# Side-chain swaps in a nanobody against an Alicyclobacillus DUF6504 protein

A binding site built mostly from β-strands poses a mixed chemical problem: a partner must cover aromatic and aliphatic side chains while satisfying the charges and backbone groups among them. Here the site belongs to a DUF6504 domain-containing protein from Alicyclobacillus, and the binders are a ranked series of nanobody (VHH) variants. All structures and binding outcomes come from a structure prediction model, and none from an assay.

Target sequence, possibly one domain of the protein: MGGEEMTKLVYRLIQVEAGGIGEPREFQDGEVSHQIQTVIDHWIEMGEWWNGEGNKQLWRVWTHQGGLFDLECSADARWFIYRVWD

Starting nanobody: QLQLVESGGGLVQAGGSMRLSCAASGSISGLNMGWHRQAPGKQRELVAAISNDITTYDDSVKGRFTISRDNTKNTVYLQMNSLKVEDTAVYYCARFRYSYYALYTYWGQGTQVTVSS

Co-folded model of the target and the binder:
């Protein structure tokens, strides 16, 4: 399809190996392991504070395989692929 | 399937500059694309990638290489400045696609870059 939308919202639970400051270094998506080469950006998004939820941390990463992902770490320390560029 | 054809490689002296081009057979607007390189006896490694306005570079080329694209010409470029002998490799244009659980990479044929001292 020819459009400007080149991202996919995925929101799938993954397992992440994080570094000393909490930065994602590697993640497992199904049977595929992705090694993070570069953390491009890290930011915080508001959780549902009215329901007692804490903030979410977003990490934009490039992998050694060339993948571009936004990873999300929820307040309860679960990790998700939020978005992927393809 | 999108076809990718690299050009612009060749012989250059250390300290010199070179621009690689990757012509695509169709629209590249918004696609996740990049350049890898493979030196003899080594694994292919990501050099630079671009998706929309987001760019990234391997640490070994930051400040020296610039990836860009021209959507009207369906072409991705790699401008390489301050070239070093260590940059000698076959450079491959790539398209990265995420399908299901896997990242797939589609390659061009590659273009040789040789940096002489």
């Amino acid at each position: 399809m020819g459009g400007e939308e080149m991202t996919k919202l995925v929101y799938r639970l993954i397992q992440v190996e994080a570094g000393g400051i909490g930065e994602p270094r590697e993640f497992q998506d199904g049977e595929v392991s992705h090694q993070i080469q570069t953390v491009i950006d890290h930011w915080i998004e508001m959780g549902e504070w009215w329901n007692g939820e804490g903030n979410k941390q977003l990490w934009r990463v490039w992998t050694h395989q060339g993948g571009l992902f936004d990873l999300e770490c929820s307040a309860d320390a679960r990790w998700f692929i939020y978005r992927v560029w393809d | 399937q999108l076809q990718l054809v690299e050009s612009g490689g060749g012989l250059v002296q250390a300290g010199g500059s070179m621009r690689l081009s990757c012509a695509a057979s169709g629209s590249i607007s918004g696609l996740n694309m990049g350049w890898h390189r493979q030196a003899p006896g080594k694994q292919r490694e990501l050099v630079a990638a671009i998706s929309n306005d987001i760019t990234t570079y391997d640490d070994s080329v930051k400040g020296r290489f610039t990836i860009s694209r021209d959507n009207t010409k369906n072409t991705v470029y790699l401008q390489m400045n301050s070239l070093k002998v260590e940059d000698t490799a076959v450079y491959y244009c790539a398209r990265f696609r995420y399908s299901y659980y896997a990242l797939y990479t589609y390659w061009g044929q590659g273009t040789q870059v040789t940096v002489s001292s």

Numbering is sequential along each chain and follows no antibody scheme. Residues belong to the nanobody unless identified as the target's. At the start, CDR2 covers target Trp62, Leu68 and Trp85, CDR3 reaches target Arg12, Asp29, Phe69 and Val84, and Asn32 of CDR1 hydrogen-bonds to the backbone of target Gly66.

## Step 1. Leu31→Arg

Leu31→Arg in CDR1 gives a far better predicted binder and is carried forward. Leucine only grazes target Met6 and Asp86, whereas arginine rests against Met6. Elsewhere, Tyr98 trades hydrogen bonds with target Lys8 and Arg12 for contacts with target Val32 and His34. A long, flexible cation may suit this acidic neighbourhood, although the shifts in CDR3 could also contribute.

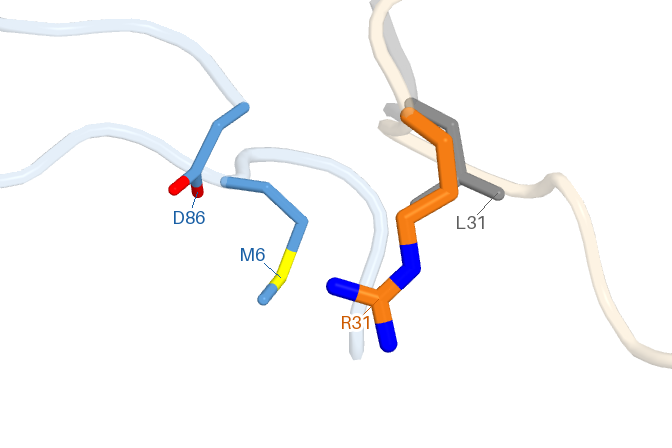
Leu31→Arg with target Met6 and Asp86, showing the old side chain in gray, the new one in orange and target residues in blue. These views use one predicted model apiece and draw its polar contacts as dashes; only those that persist from model to model count as bonds in the text.

## Step 2. Asp58→Glu

The Asp58→Glu variant is predicted to engage the target about as strongly as the best design so far, and is not kept. In CDR2, aspartate hydrogen-bonds to target Gln37, which the longer glutamate hardly contacts. That bond appears dispensable.

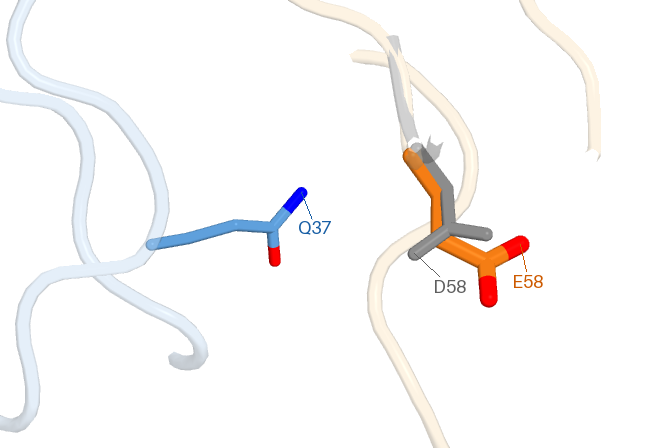
Asp58→Glu beside target Gln37.

## Step 3. Ala102→Gly

The Ala102→Gly variant is modelled as a far better binder than the best design so far, and replaces it. This CDR3 alanine brushes target Val32, while glycine has no lasting contact. Elsewhere, Asn32 gains a hydrogen bond to the backbone of target Trp85, and Thr56 takes over from Asp58 in bonding to target Gln37. Glycine permits backbone angles that other residues resist, so it may let the loop and its neighbours settle more favorably.

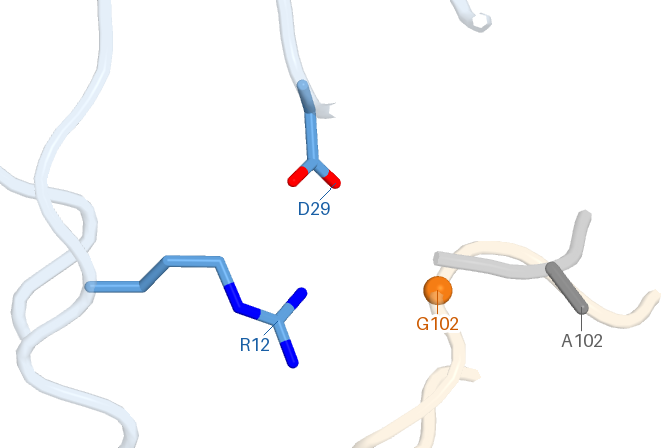
Ala102→Gly with target Arg12 and Asp29.

## Step 4. Tyr57→His

For Tyr57→His in CDR2, the prediction is no real difference, and tyrosine stays. Its backbone hydrogen bond to target Gln37 fades to a marginal contact with histidine, suggesting that the bond contributes little.

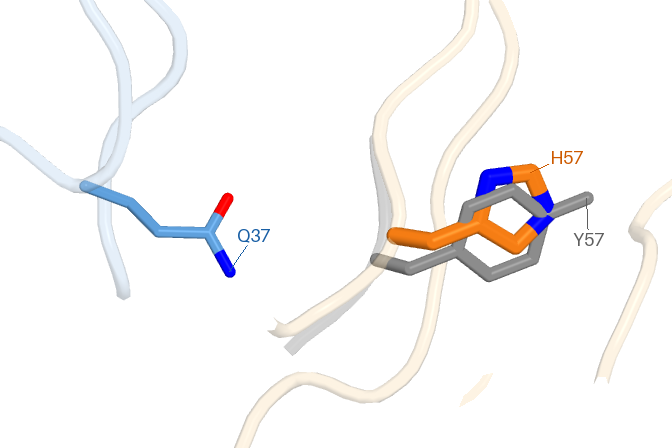
Tyr57→His beside target Gln37.

## Step 5. Gly102→Asn

There is reason to expect that Gly102→Asn weakens binding, so glycine stays. Neither residue contacts the target steadily. With asparagine, Thr55 loses its backbone hydrogen bond to target Trp62, and the bond to target Gln37 passes from Thr56 back to Asp58. This partly reverses step 3 and fits an indirect effect of loop shape.

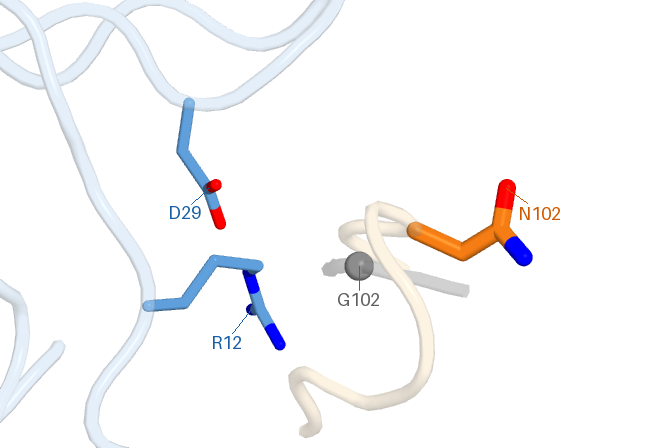
Gly102→Asn with target Arg12 and Asp29.

## Step 6. Arg31→Tyr

Arg31→Tyr gives a far worse predicted binder and is dropped. In the best design so far, arginine lies against target Met6 and forms a salt bridge with target Glu4. A rigid, neutral ring cannot form that bridge, but the variant cannot be placed reliably on the target, so its contacts are unknown.

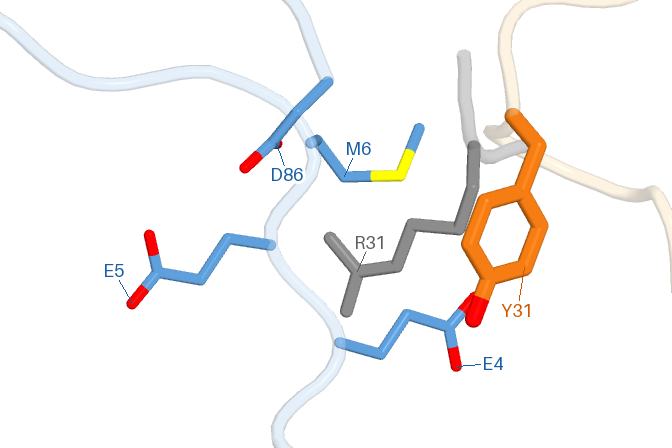
Arg31→Tyr with target Glu4, Glu5, Met6 and Asp86.

## Step 7. Ser99→Asp

The Ser99→Asp variant is predicted to engage the target less strongly than the best design so far, and is set aside. This CDR3 serine skims target Lys8 and Arg12. Despite its complementary charge, aspartate forms no salt bridge and only skims Lys8. Thr56 and Tyr57 also lose contacts with target Gln37, which may reflect a shift in how the nanobody sits.

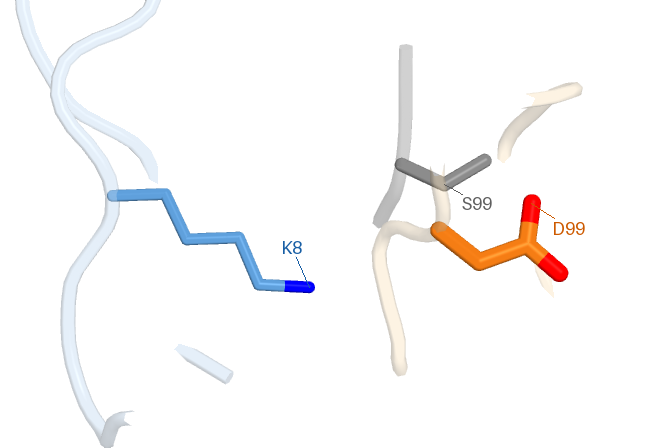
Ser99→Asp beside target Lys8.

## Step 8. Ser51→Ala

The Ser51→Ala variant is computed to be a better binder than the best design so far, and is carried forward. In CDR2, serine leans on target Trp62, while alanine contacts both Trp62 and Trp85. A methyl group probably suits these indole rings better than a hydroxyl, which is costly to remove from water.

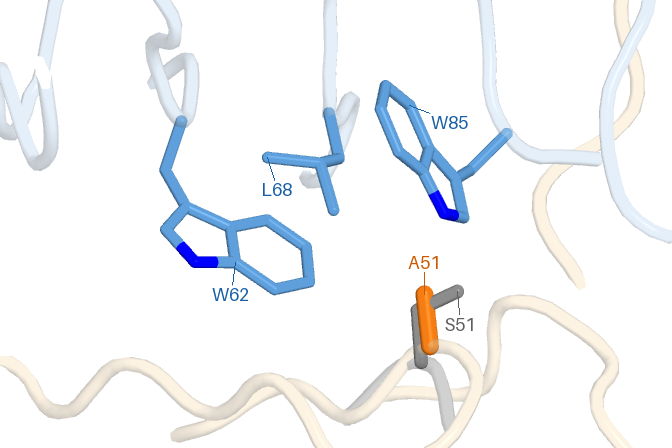
Ser51→Ala with target Trp62, Leu68 and Trp85.

## Step 9. Tyr98→Ala

For Tyr98→Ala in CDR3, the prediction is weaker binding, and tyrosine stays. Its side chain hydrogen-bonds to target Arg12 and Asp29 and lies against target Phe69 and Val84, while its backbone bonds to target Lys8 and Asp86. Alanine keeps only the bond to Lys8. The lost packing is a likely cost, which a new contact between Leu103 and target Phe69 does not appear to repay.

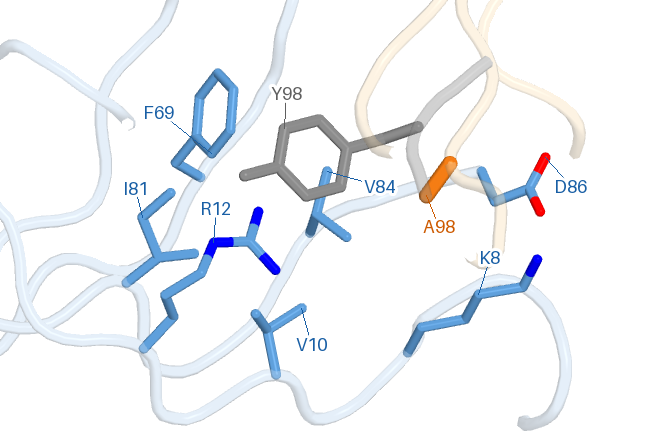
Tyr98→Ala among target residues including Lys8, Arg12, Phe69 and Val84.

## Step 10. Tyr98→Asn

Tyr98→Asn is expected to make binding neither stronger nor weaker, and is not kept. Asparagine gives up the hydrogen bonds to target Lys8, Arg12 and Asp29, but still meets target Phe69 and Val84 and bonds through its backbone to target Asp86. These contacts may suffice, perhaps helped by a new salt bridge from Arg31 to target Asp86.

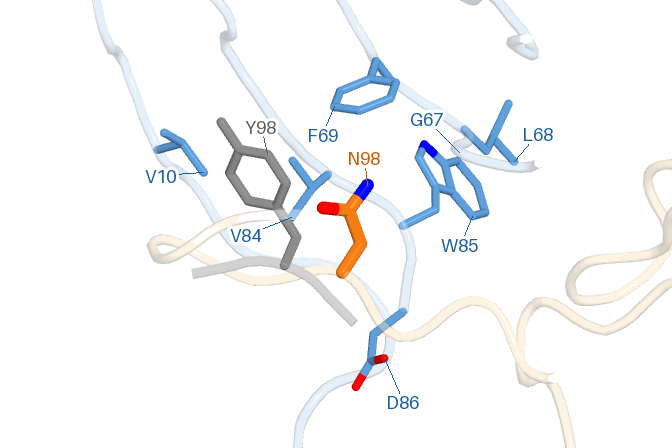
Tyr98→Asn among target residues including Phe69, Val84 and Asp86.

## Step 11. Tyr98→Val

Tyr98→Val gives a worse predicted binder and is dropped. Valine touches target Lys8, Val84 and Asp86, but loses tyrosine's contacts with target Arg12, Asp29 and Phe69. The Arg31 salt bridge seen with asparagine forms here too, so the missing Phe69 contact plausibly separates the two variants.

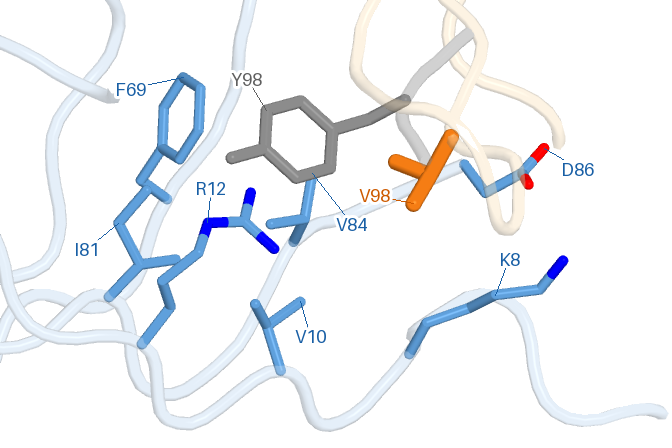
Tyr98→Val among target residues including Lys8, Phe69, Val84 and Asp86.

## Step 12. Ser29→Asn

The Ser29→Asn variant is predicted to engage the target about as strongly as the best design so far, and serine stays. Both residues only graze target Met6, consistent with a peripheral position in CDR1.

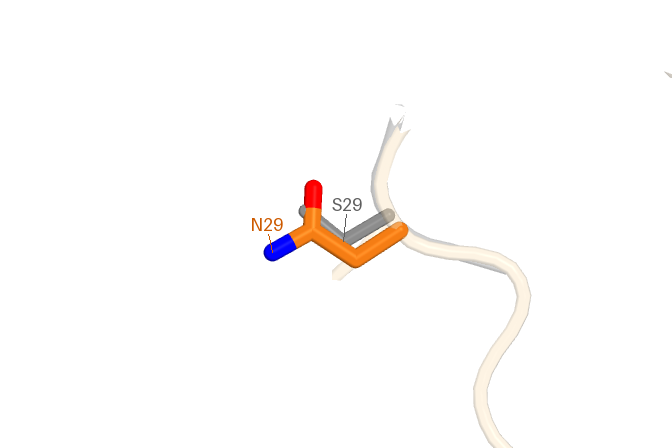
Ser29→Asn, with no target residue near enough to draw.

## Step 13. Ser99→Ile

The Ser99→Ile variant is modelled as a worse binder than the best design so far, and is set aside. Isoleucine keeps serine's faint contact with target Lys8 but not that with target Arg12. So small a change does not explain the result.

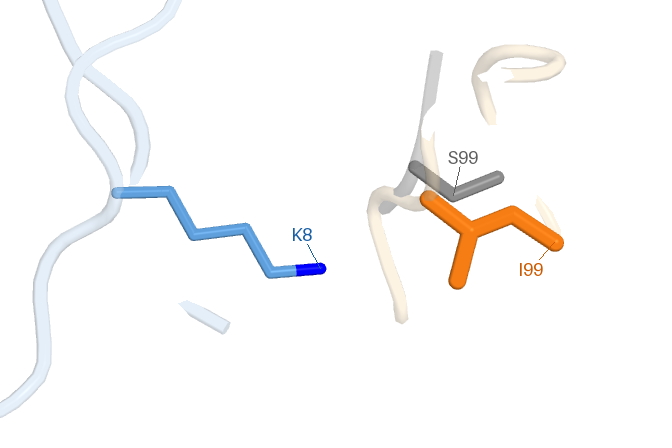
Ser99→Ile beside target Lys8.

## Step 14. Tyr57→Asn

For Tyr57→Asn, the prediction is essentially no difference, and tyrosine stays. In the current design it only brushes target Gln37, as does asparagine, so the ring seems unnecessary at the interface.

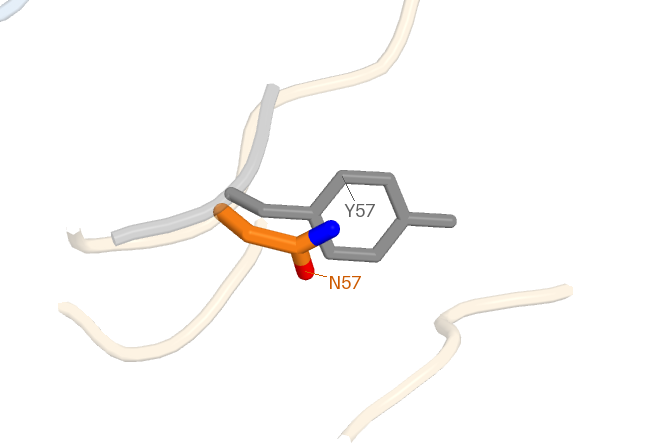
Tyr57→Asn, with no target residue within drawing range.

## Step 15. Phe96→Val

Phe96→Val in CDR3 is expected to leave binding about the same, and is not kept. Phenylalanine covers target Gly66, Gly67 and Phe69, whereas valine reaches only Gly66. Leu103 picks up target Gly67, which may offset the smaller side chain.

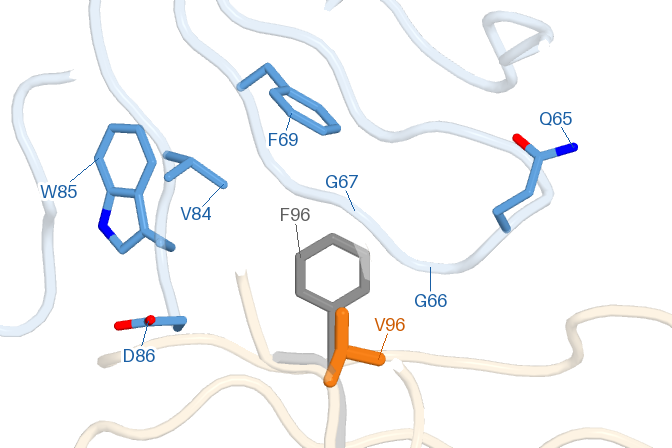
Phe96→Val among target residues including Gly66, Gly67 and Phe69.

## Step 16. Arg31→Tyr

Arg31→Tyr, now alongside Ala51, gives a far worse predicted binder and is dropped. Again the variant has no reliable placement. Here arginine contacts target Met6 without the bridge to target Glu4, so that bridge alone is unlikely to explain the preference.

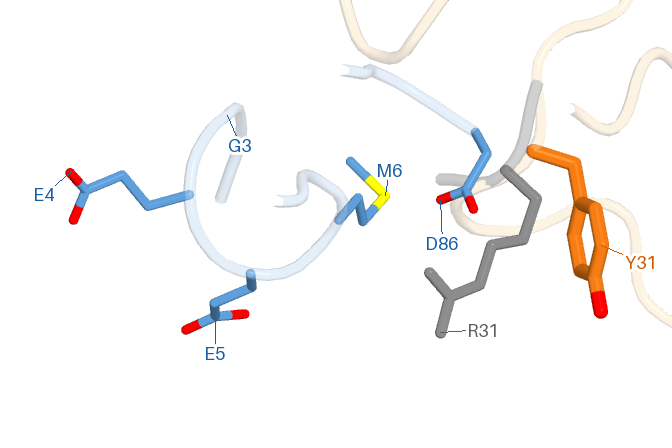
Arg31→Tyr with target Gly3, Glu4, Glu5, Met6 and Asp86.

## Step 17. Phe96→Ser

The Phe96→Ser variant is predicted to engage the target about as strongly as the best design so far, and phenylalanine stays. Its packing gives way to glancing contacts with target Gln65, Gly66 and Asp86, and Arg97 loses a salt bridge to target Asp86. New contacts from Asn32, Thr56 and Leu103 to target Trp62, Thr38 and Gly67, respectively, may compensate.

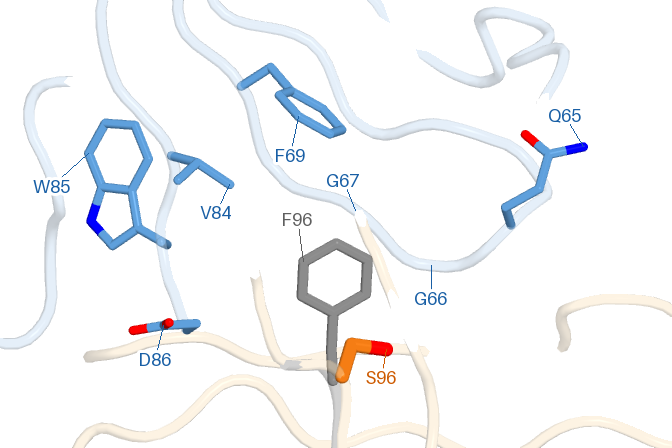
Phe96→Ser among target residues including Gln65, Gly66, Phe69 and Asp86.

## Step 18. Tyr98→Phe

The Tyr98→Phe variant is computed to be about as good a binder as the best design so far, and is not kept. Removing the hydroxyl removes the hydrogen bonds to target Arg12 and Asp29. The backbone bonds persist, and the ring sits against target Arg12, Phe69, Ile81 and Val84, suggesting that packing matters more than the hydroxyl.

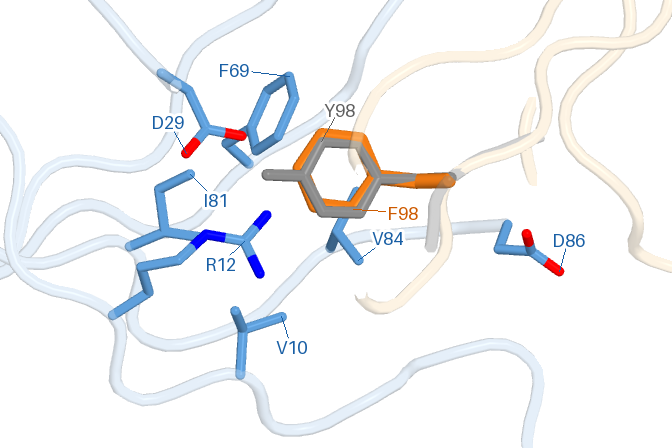
Tyr98→Phe among target residues including Arg12, Asp29, Phe69, Ile81 and Val84.

## Step 19. Tyr98→Lys

For Tyr98→Lys, the prediction is far weaker binding, and tyrosine stays. Lysine lies along target Lys8, Val10, Val84 and Asp86 but misses Phe69. Arg97 loses its bridge to target Asp86, and Thr55 and Tyr100 lose backbone bonds to target Trp62 and Arg12. Placing a cation beside nonpolar groups and target Lys8 may explain why it fares worse than alanine or valine.

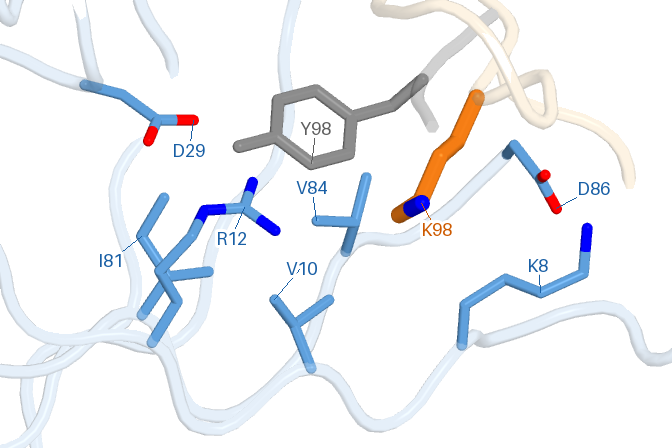
Tyr98→Lys among target residues including Lys8, Val10, Val84 and Asp86.

## The best design and the target's preferences

The best design overall is that of step 8. It carries Leu31→Arg, Ser51→Ala and Ala102→Gly, has a confidently modelled interface, and is predicted to bind far better than the start.

Final nanobody: QLQLVESGGGLVQAGGSMRLSCAASGSISGRNMGWHRQAPGKQRELVAAIANDITTYDDSVKGRFTISRDNTKNTVYLQMNSLKVEDTAVYYCARFRYSYYGLYTYWGQGTQVTVSS

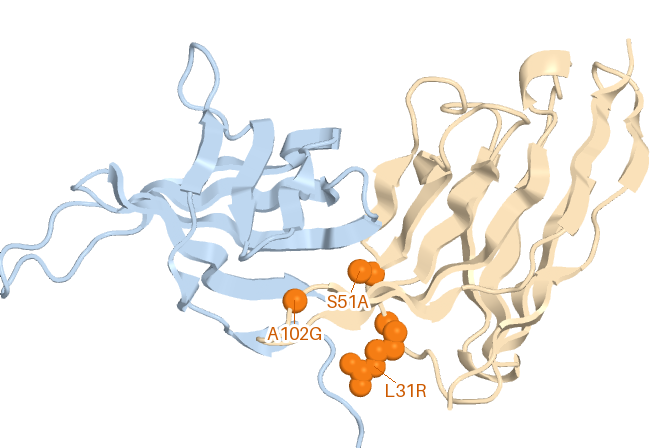
The whole final complex, with the target pale blue, the nanobody pale orange and the side chains that differ from the start as orange spheres.

The predictions favor arginine over leucine or tyrosine at nanobody position 31, beside target Met6, and a small nonpolar residue at 51, against target Trp62 and Trp85. In CDR3 they favor glycine at 102, probably for loop shape, and a neutral side chain at 98 that reaches both target Phe69 and Val84, as tyrosine, phenylalanine and asparagine do. Asn32, Ile54, Thr56 and Leu103 also line the modelled interface, but their preferences are untested.

Positions 29, 57, 58 and 96 accept the swaps tried with no predicted gain. The predictions argue against alanine, valine and especially lysine at 98, aspartate or isoleucine in place of Ser99, and alanine or asparagine at 102.